# Designing an antibody Fv against a Legionella prophage regulatory protein-like protein

The target is a prophage regulatory protein-like protein from Legionella, possibly a single domain of it: MTDLQEPQIYYMKDVKQLTRRSPLTLRRWWEKGKFPKPTKLHSSVLAWNAATIHRWLDENVPETNHDE

The starting Fv, with its heavy (H:) and light (L:) chains each numbered sequentially: VH: QVQLLESGGKLVKPGGSLRLSCAASGFTFDFYDMIWIRQAPGKGLEWISYIDPDGEKIIYADSLMGRFTISRDNAKNSLYLQMNSLRTEDTAVYYCARVKWIYLGGRITPVGFDHWGQGTLVTVSS VL: DIVMTQSPLSLPVTPGEPASISCRSSQSLLSSNGYNYLEWYLQKPGQSPQLLIYLASYRFSGVPDRFSGSGSGTDFTLKISRVEAEDAGVYYCMQDLQSPGTFGGGTKVEIK

Co-folded model of the target and the binder:
Amino acid sequence: MTDLQEPQIYYMKDVKQLTRRSPLTLRRWWEKGKFPKPTKLHSSVLAWNAATIHRWLDENVPETNHDE
Amino acid sequence: QVQLLESGGKLVKPGGSLRLSCAASGFTFDFYDMIWIRQAPGKGLEWISYIDPDGEKIIYADSLMGRFTISRDNAKNSLYLQMNSLRTEDTAVYYCARVKWIYLGGRITPVGFDHWGQGTLVTVSS
Amino acid sequence: DIVMTQSPLSLPVTPGEPASISCRSSQSLLSSNGYNYLEWYLQKPGQSPQLLIYLASYRFSGVPDRFSGSGSGTDFTLKISRVEAEDAGVYYCMQDLQSPGTFGGGTKVEIK
Repeated sequence: MTDLQEPQIYYMKDVKQLTRRSPLTLRRWWEKGKFPKPTKLHSSVLAWNAATIHRWLDENVPETNHDE
Repeated sequence: QVQLLESGGKLVKPGGSLRLSCAASGFTFDFYDMIWIRQAPGKGLEWISYIDPDGEKIIYADSLMGRFTISRDNAKNSLYLQMNSLRTEDTAVYYCARVKWIYLGGRITPVGFDHWGQGTLVTVSS
Repeated sequence: DIVMTQSPLSLPVTPGEPASISCRSSQSLLSSNGYNYLEWYLQKPGQSPQLLIYLASYRFSGVPDRFSGSGSGTDFTLKISRVEAEDAGVYYCMQDLQSPGTFGGGTKVEIK
């Protein structure tokens, strides 16, 4: 069941905040198949499924999430 | 299994140049900030240079006085340190290290050096 | 640069006894996010340094629970509840709040 309080869609600003990486770095990664590729929306807005981003984080940042 | 392997350390004369390499394996090198740290014989650790995944942010310790250049080649999973105008004070074991990621407050935060190479000895002597 | 000062410089310890190492910084390491950017490393004889503690109090993966870090602001402590022979080496604190990062001068732990 989807958590209704979490966003379903992340935009570049959300992904930048989560990964702490520049858009140029993120683009280089997804072009190499090392980061999830975005969907291009109207007017060239880039979007990701939020679940896909969190799955990537779980796979690539294993000693994580010191939530306070 | 994460591995970092430094190479290129040797005896050089003052004023000389030397390039160190660090070969990475067992992880996605492109994702990680990398760092060089050195240790003079019988002395403590000194942070010397840092590079982010794409080489967009590079930082040097002021003690290097512009004599060293850090670089990386992500296609070769390799980190480099070009050392010029070497001085006797640069005599040290040089380590490469990987900066650890943590997920902190809803974002990735690089903190700590979780894997180090074995080091390569640079001796600067006349 | 933030100056890191460790004490003692040398710490002889009998196996099975506790050990405590102090690290002080010239500026607070407490970030606005509530975390202290202080790390502890161990360099065993003839080896590369290894990470023990990050963010002042979090043990790195595989580090035995006899190691604990504490402190906030400018004063930090690494404790070993019962020292083992394999714990011998030089311990370094490092601040990771500002670039360049800076290490303490080290504390040599010797097993008697």

All target–binder complexes here are computed models, so the binding outcomes are predictions, not measurements.

## CDR-H1 and the target's W29

The first mutant replaces D with S at position H:30. The aspartate forms salt bridges with target K32 and K34, rests against K34, and makes a backbone hydrogen bond to W29. This replacement is expected to hurt. No reliable pose emerges, but a likely cause is the loss of a negative charge beside two lysines. The starting design remains the template, the best design so far, on which each mutant is built.

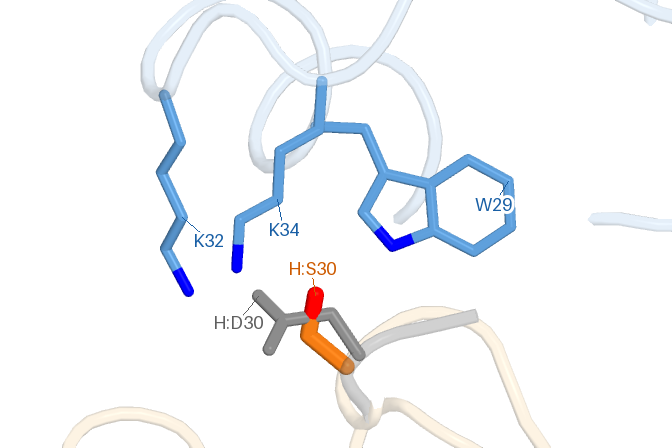
D to S at position H:30, overlaid on the template's pose, with the old side chain gray, the new one orange, and target W29, K32 and K34 blue. Throughout, dashed lines are the polar contacts of just the one model drawn; the text counts only contacts that most of the models share.

Next come F to M at position H:31, D to S at position H:33 and Y to S at position L:58. H:F31 nestles among target W29, K34, W56 and N60, H:D33 pairs with target R21, and L:Y58 touches target H66. The mutant is predicted to bind more weakly, and its placement is uncertain. Losing either ring or the salt bridge could be responsible.

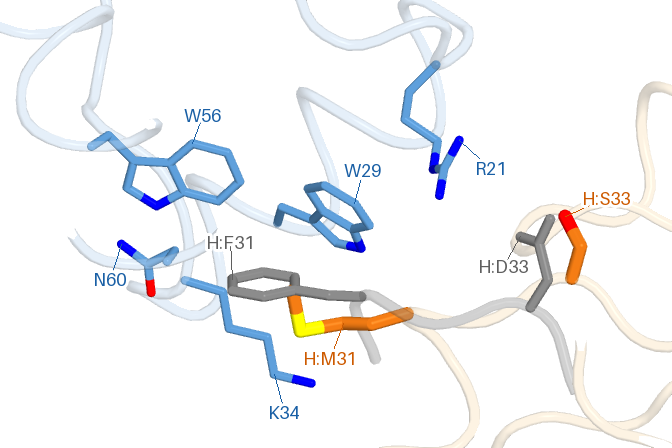
F to M at position H:31 and D to S at position H:33, with target R21, W29, K34, W56 and N60.

## CDR-H3 and its neighbouring loops

This mutant combines G to N at position H:106, R to D at position H:107 and Y to N at position L:58. The glycine grazes target L18, the arginine lies against target L18 and the like-charged R20, and the tyrosine meets target H66. The result is expected to be a weaker binder. An acid near target R20 looks attractive on paper, but without a dependable pose, contacts cannot explain the result.

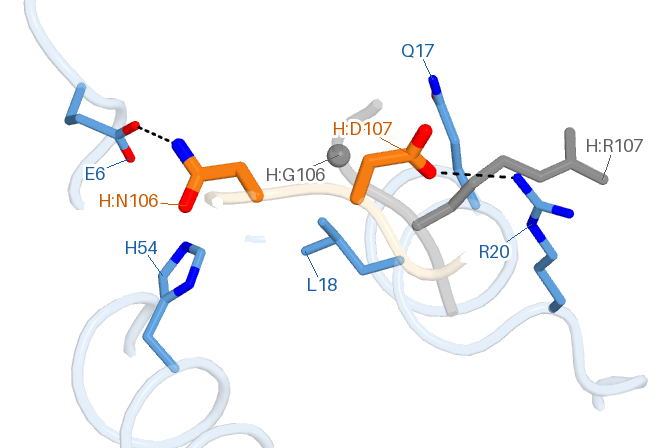
R to D at position H:107 and G to N at position H:106, near target Q17, L18 and R20.

Consider P to V at position H:110 with Y to D at position L:35. The proline has no consistent target contact, and the tyrosine only brushes target H66. The modelled interface deteriorates, and no clear binding geometry remains. Such sparse contacts explain little, although a change in loop shape is possible.

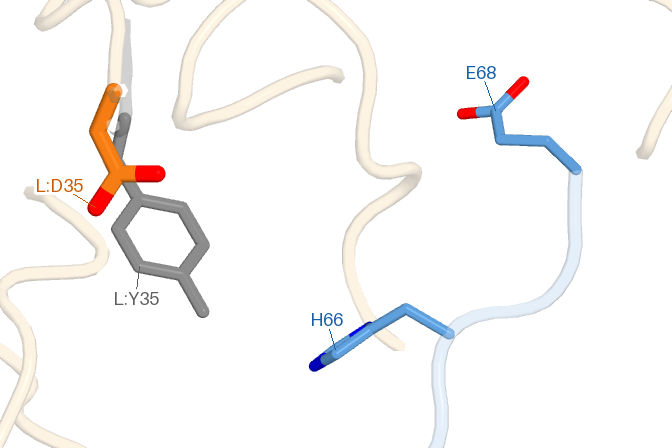
Y to D at position L:35, with target H66 and E68.

Now take D to I at position H:30, F to L at position H:31 and P to D at position H:53. All three original residues contact target W29. The aspartate also pairs with target K32 and K34, the phenylalanine reaches K34, W56 and N60, and the proline leans on R21. Together the replacements are expected to hurt. The mutant cannot be placed with confidence; it plausibly gives up both charge pairing and nonpolar packing around target W29.

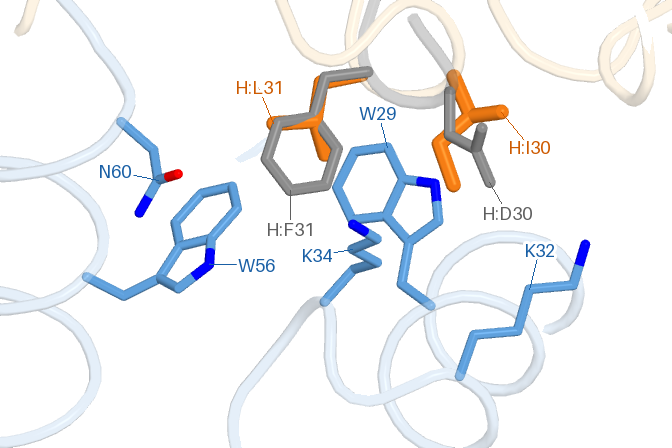
F to L at position H:31 and D to I at position H:30, with target W29, K32, K34, W56 and N60.

The next replacement is W to Q at position H:101, where the tryptophan sits against target W29, W56 and V61. This mutant is predicted to bind far more tightly and becomes the template. The glutamine hydrogen-bonds to target R21. Nearby, H:Y103 gains packing with target H54 and a backbone hydrogen bond with P62, and H:I108 reaches target W56, while H:F31 loses target N60. Removing the bulky indole probably lets CDR-H3 settle more favorably: a side chain can make many contacts and still obstruct its neighbours.

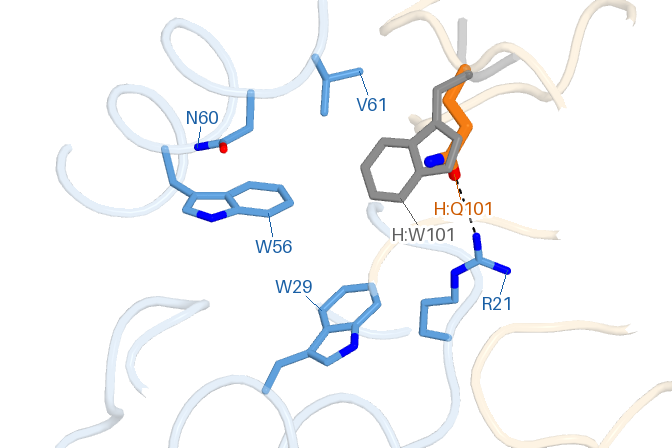
W to Q at position H:101, with target R21, W29, W56, N60 and V61.

Y to F at position H:103 is paired with F to A at position L:60. The tyrosine contacts target L18, H54 and L57 and bonds to P62 through the backbone; L:F60 has no persistent contact in this template. Predicted binding is about the same, so neither replacement is kept. H:F103 preserves the tyrosine's contacts, suggesting that the hydroxyl adds little. Target R20 gains a backbone hydrogen bond from H:I108 and contact with H:P110, without evident benefit.

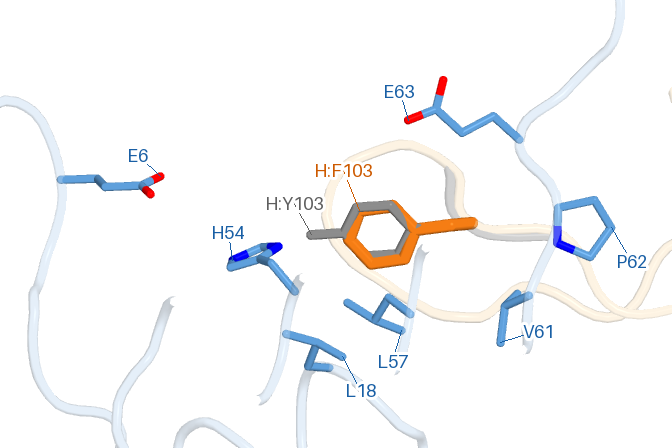
Y to F at position H:103, among target L18, H54, L57 and P62.

Another mutant carries D to E at position H:33, D to Y at position H:52 and I to L at position H:102. H:D33 forms a salt bridge with target R21, which H:D52 only skims, and H:I102 lightly touches target V61, P62 and T64. The modelled interface is no better or worse, and the template stays. H:E33 retains the bridge, H:Y52 hydrogen-bonds to target R20, and H:L102 packs against target P62. However, H:Q101 loses its bond to target R21, so gains and losses may cancel.

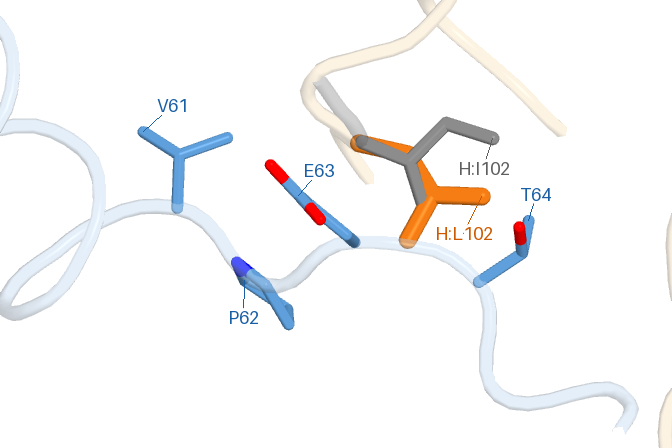
I to L at position H:102, beside target V61, P62, E63 and T64.

Here Y to F at position H:103 appears alone, removing the hydroxyl from the ring that meets target L18, H54 and L57. It is expected neither to help nor to hurt, and is not adopted. The ring contacts persist, although the backbone bond to target P62 is absent from this model. The ring seems to be the useful part of the side chain.

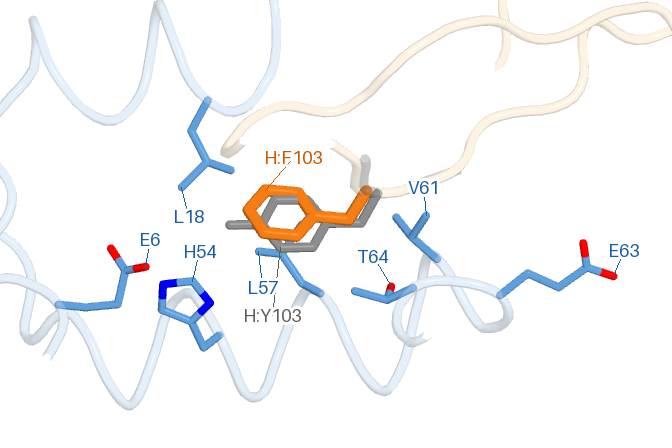
Y to F at position H:103, with target L18, H54, L57, V61 and E63.

## CDR-H2 and the target's T25 and R28

D to H at position H:54 comes with I to W at position H:102. The aspartate touches and hydrogen-bonds to target T25 and forms a salt bridge with R28; the isoleucine lies at the fringe of target V61, P62 and T64. This mutant is expected to be a much weaker binder and has no trustworthy pose. Either new ring might fit poorly, but their effects cannot be separated.

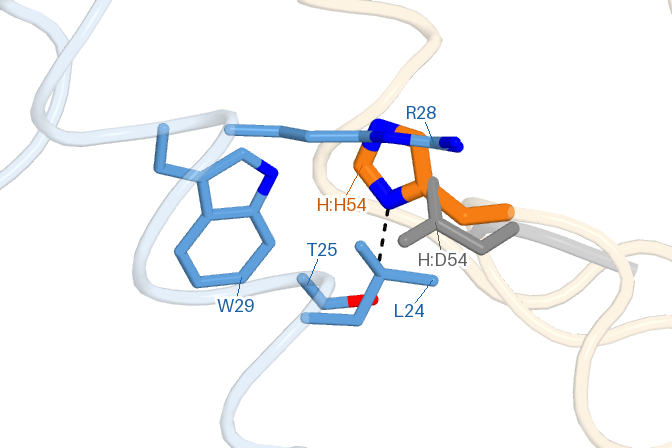
D to H at position H:54, with target L24, T25, R28 and W29.

D to R at position H:54 changes only that partner of target T25 and R28. The mutant is predicted to bind far more weakly. Its pose is unresolved, but a long, positive side chain beside target R28 probably brings repulsion and crowding.

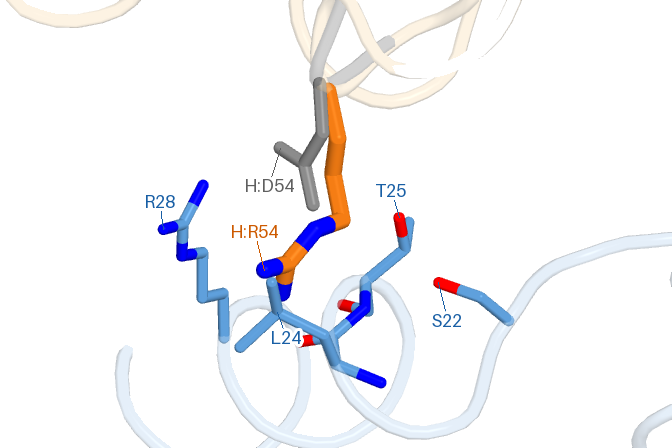
D to R at position H:54, overlaid on the template's pose near target S22, L24, T25 and R28.

## Around the target's L18 to R28, and its tail

The next mutant has I to V at position H:108 and Y to N at framework position L:54. The isoleucine shares a backbone hydrogen bond with target L18 and contacts T19, W56, L57 and V61. The tyrosine bonds to the backbone of target N65. Predicted binding hardly moves, and the template is unchanged. Valine loses target W56 and L57 but retains T19, V61 and the backbone bond, which may be the essential contacts. L:N54 also hydrogen-bonds to target N65.

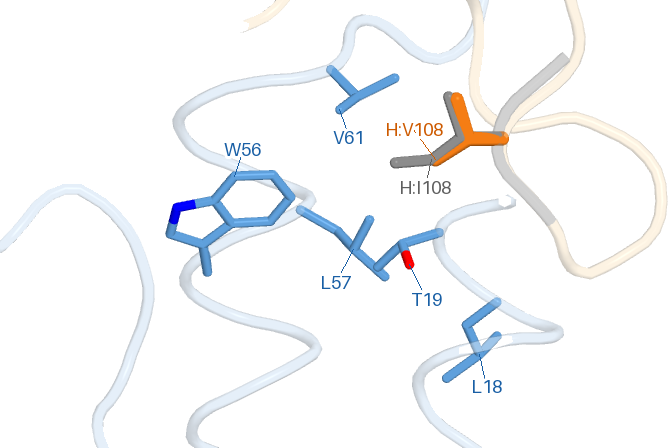
I to V at position H:108, with target L18, T19, W56, L57 and V61.

P to F at position H:110 accompanies Y to N at position L:58. In this template, the proline just reaches target R20, and the tyrosine rests on target T64 and N65. The modelled interface improves, and both replacements enter the template. H:F110 lies against target R20 and R21, while L:N58 keeps only a glancing contact with target T64. H:F31 regains target N60, H:E56 bonds to target T25, and H:I108 gains a backbone bond to target R20 but loses W56. Aromatic rings pack well against arginines, making phenylalanine a plausible contributor, though it is not tested alone.

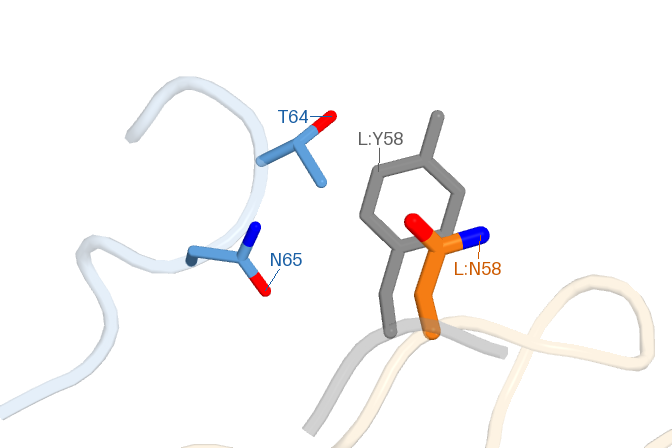
Y to N at position L:58, with target T64 and N65.

Now consider R to I at position H:107, T to I at position H:109 and Y to N at position L:35. The arginine contacts target L18 and R20, the threonine grazes R20, and the tyrosine has no stable partner. The combination is expected to hurt badly and yields no convincing pose. The old contacts do not explain so large a loss; the new side chains might disturb the shape of CDR-H3.

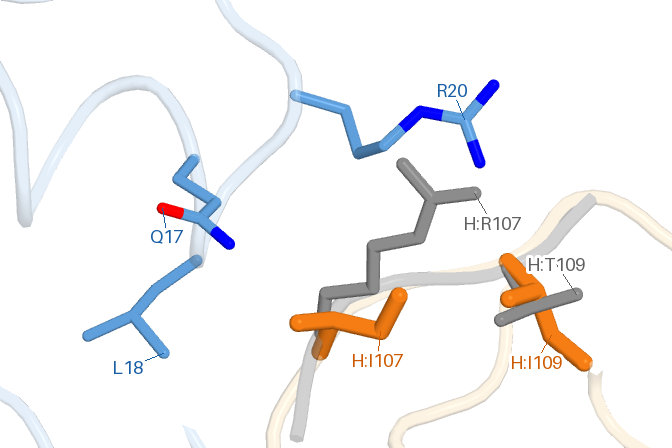
R to I at position H:107 and T to I at position H:109, with target Q17, L18 and R20.

Another combination is D to I at position H:54, Y to F at position H:103 and I to V at position H:108. The aspartate bonds with target T25 and R28. The tyrosine packs against target L18 and L57, the isoleucine against T19, L57 and V61, and both make backbone hydrogen bonds. This mutant is expected to be a stronger binder and becomes the template.

H:I54 lies across target L24, T25 and R28, although H:E56 loses its bond to T25. H:F103 adds target V61 and E63, H:V108 trades packing on target L57 for R20, and both keep their backbone bonds. Since these two CDR-H3 replacements appear in neutral mutants on an earlier template, nonpolar packing at H:54 may drive the gain, but no mutant isolates it. The salt bridge to target R28 appears dispensable here.

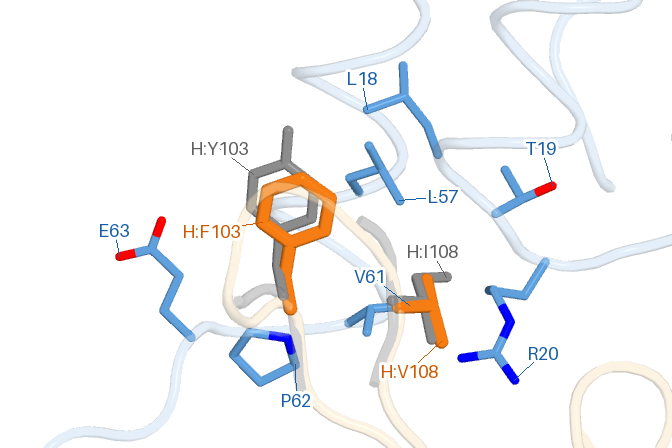
I to V at position H:108 and Y to F at position H:103, with target L18, T19, R20, L57, V61, P62 and E63.

R to M at position H:107 alters the arginine that touches target L18 and sits close to the positive R20. Binding is predicted to stay about level, and the template keeps arginine. Methionine retains only the contact with target L18, so relief from repulsion may be offset by lost packing on R20.

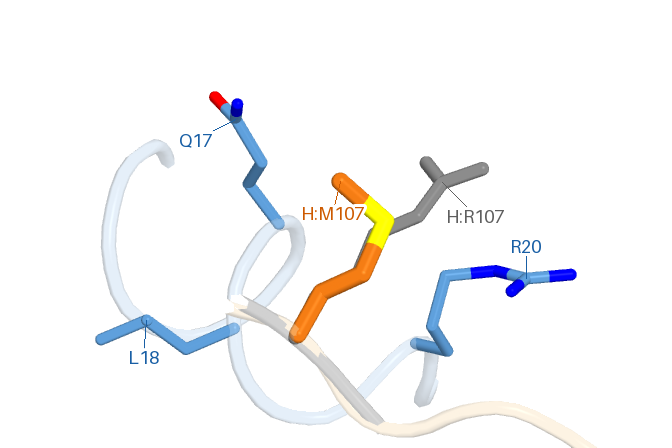
R to M at position H:107, beside target Q17, L18 and R20.

## The rim near the target's K34 and T64

T to V at position H:28 joins Y to S at position L:54. The original residues scarcely reach target K34 and T64, respectively. The mutant is expected to be a comparable binder and is not carried forward. H:V28 remains marginal, while L:S54 hydrogen-bonds to target N65 and L:N58 packs against it. These peripheral contacts seem to count for little.

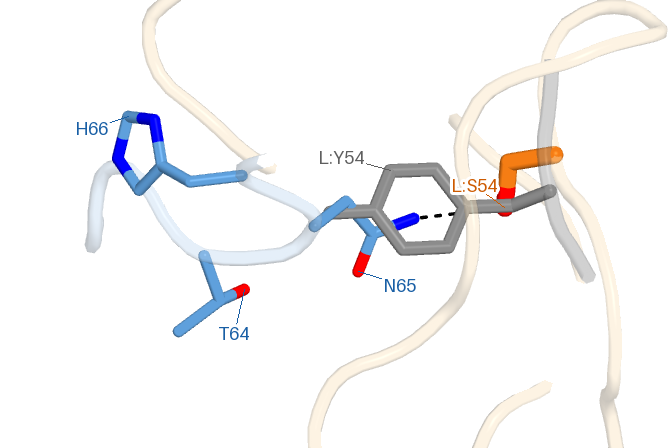
Y to S at position L:54, with target T64, N65 and H66.

## The whole interface

The best design overall is the last template: VH: QVQLLESGGKLVKPGGSLRLSCAASGFTFDFYDMIWIRQAPGKGLEWISYIDPIGEKIIYADSLMGRFTISRDNAKNSLYLQMNSLRTEDTAVYYCARVKQIFLGGRVTFVGFDHWGQGTLVTVSS VL: DIVMTQSPLSLPVTPGEPASISCRSSQSLLSSNGYNYLEWYLQKPGQSPQLLIYLASNRFSGVPDRFSGSGSGTDFTLKISRVEAEDAGVYYCMQDLQSPGTFGGGTKVEIK

It is predicted to bind far more tightly than the starting Fv. It carries D to I at position H:54, W to Q at position H:101, Y to F at position H:103, I to V at position H:108, P to F at position H:110 and Y to N at position L:58.

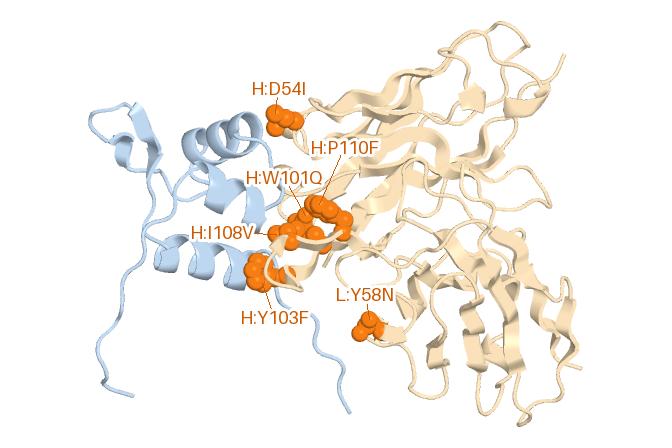
The final complex, with the target pale blue, the binder pale orange, and side chains that differ from the start as orange spheres.

The predictions favor an interface carried by the heavy chain. In CDR-H1, they favor keeping acids at H:30, facing target K32 and K34, and at H:33, facing target R21, with an aromatic ring at H:31 against target W29 and W56. In CDR-H2, H:P53 meets target R21 and W29, H:E56 bonds to target S22, and an aliphatic residue at H:54 fits against target L24, T25 and R28.

In CDR-H3, the clearest preference is for polar glutamine over tryptophan at H:101. The best model also has aromatic rings at H:103, against target L18 and L57, and at H:110, against target R20 and R21. A branched nonpolar residue at H:108 holds its backbone against target L18, while H:107 accepts either arginine or methionine.

The predictions argue against tryptophan at H:101 and arginine at H:54. Removing the acid at H:30 is also expected to hurt. Evidence from combined replacements alone cautions against losing the H:31 ring, placing histidine at H:54 or tryptophan at H:102, and putting aspartate or isoleucine at H:107.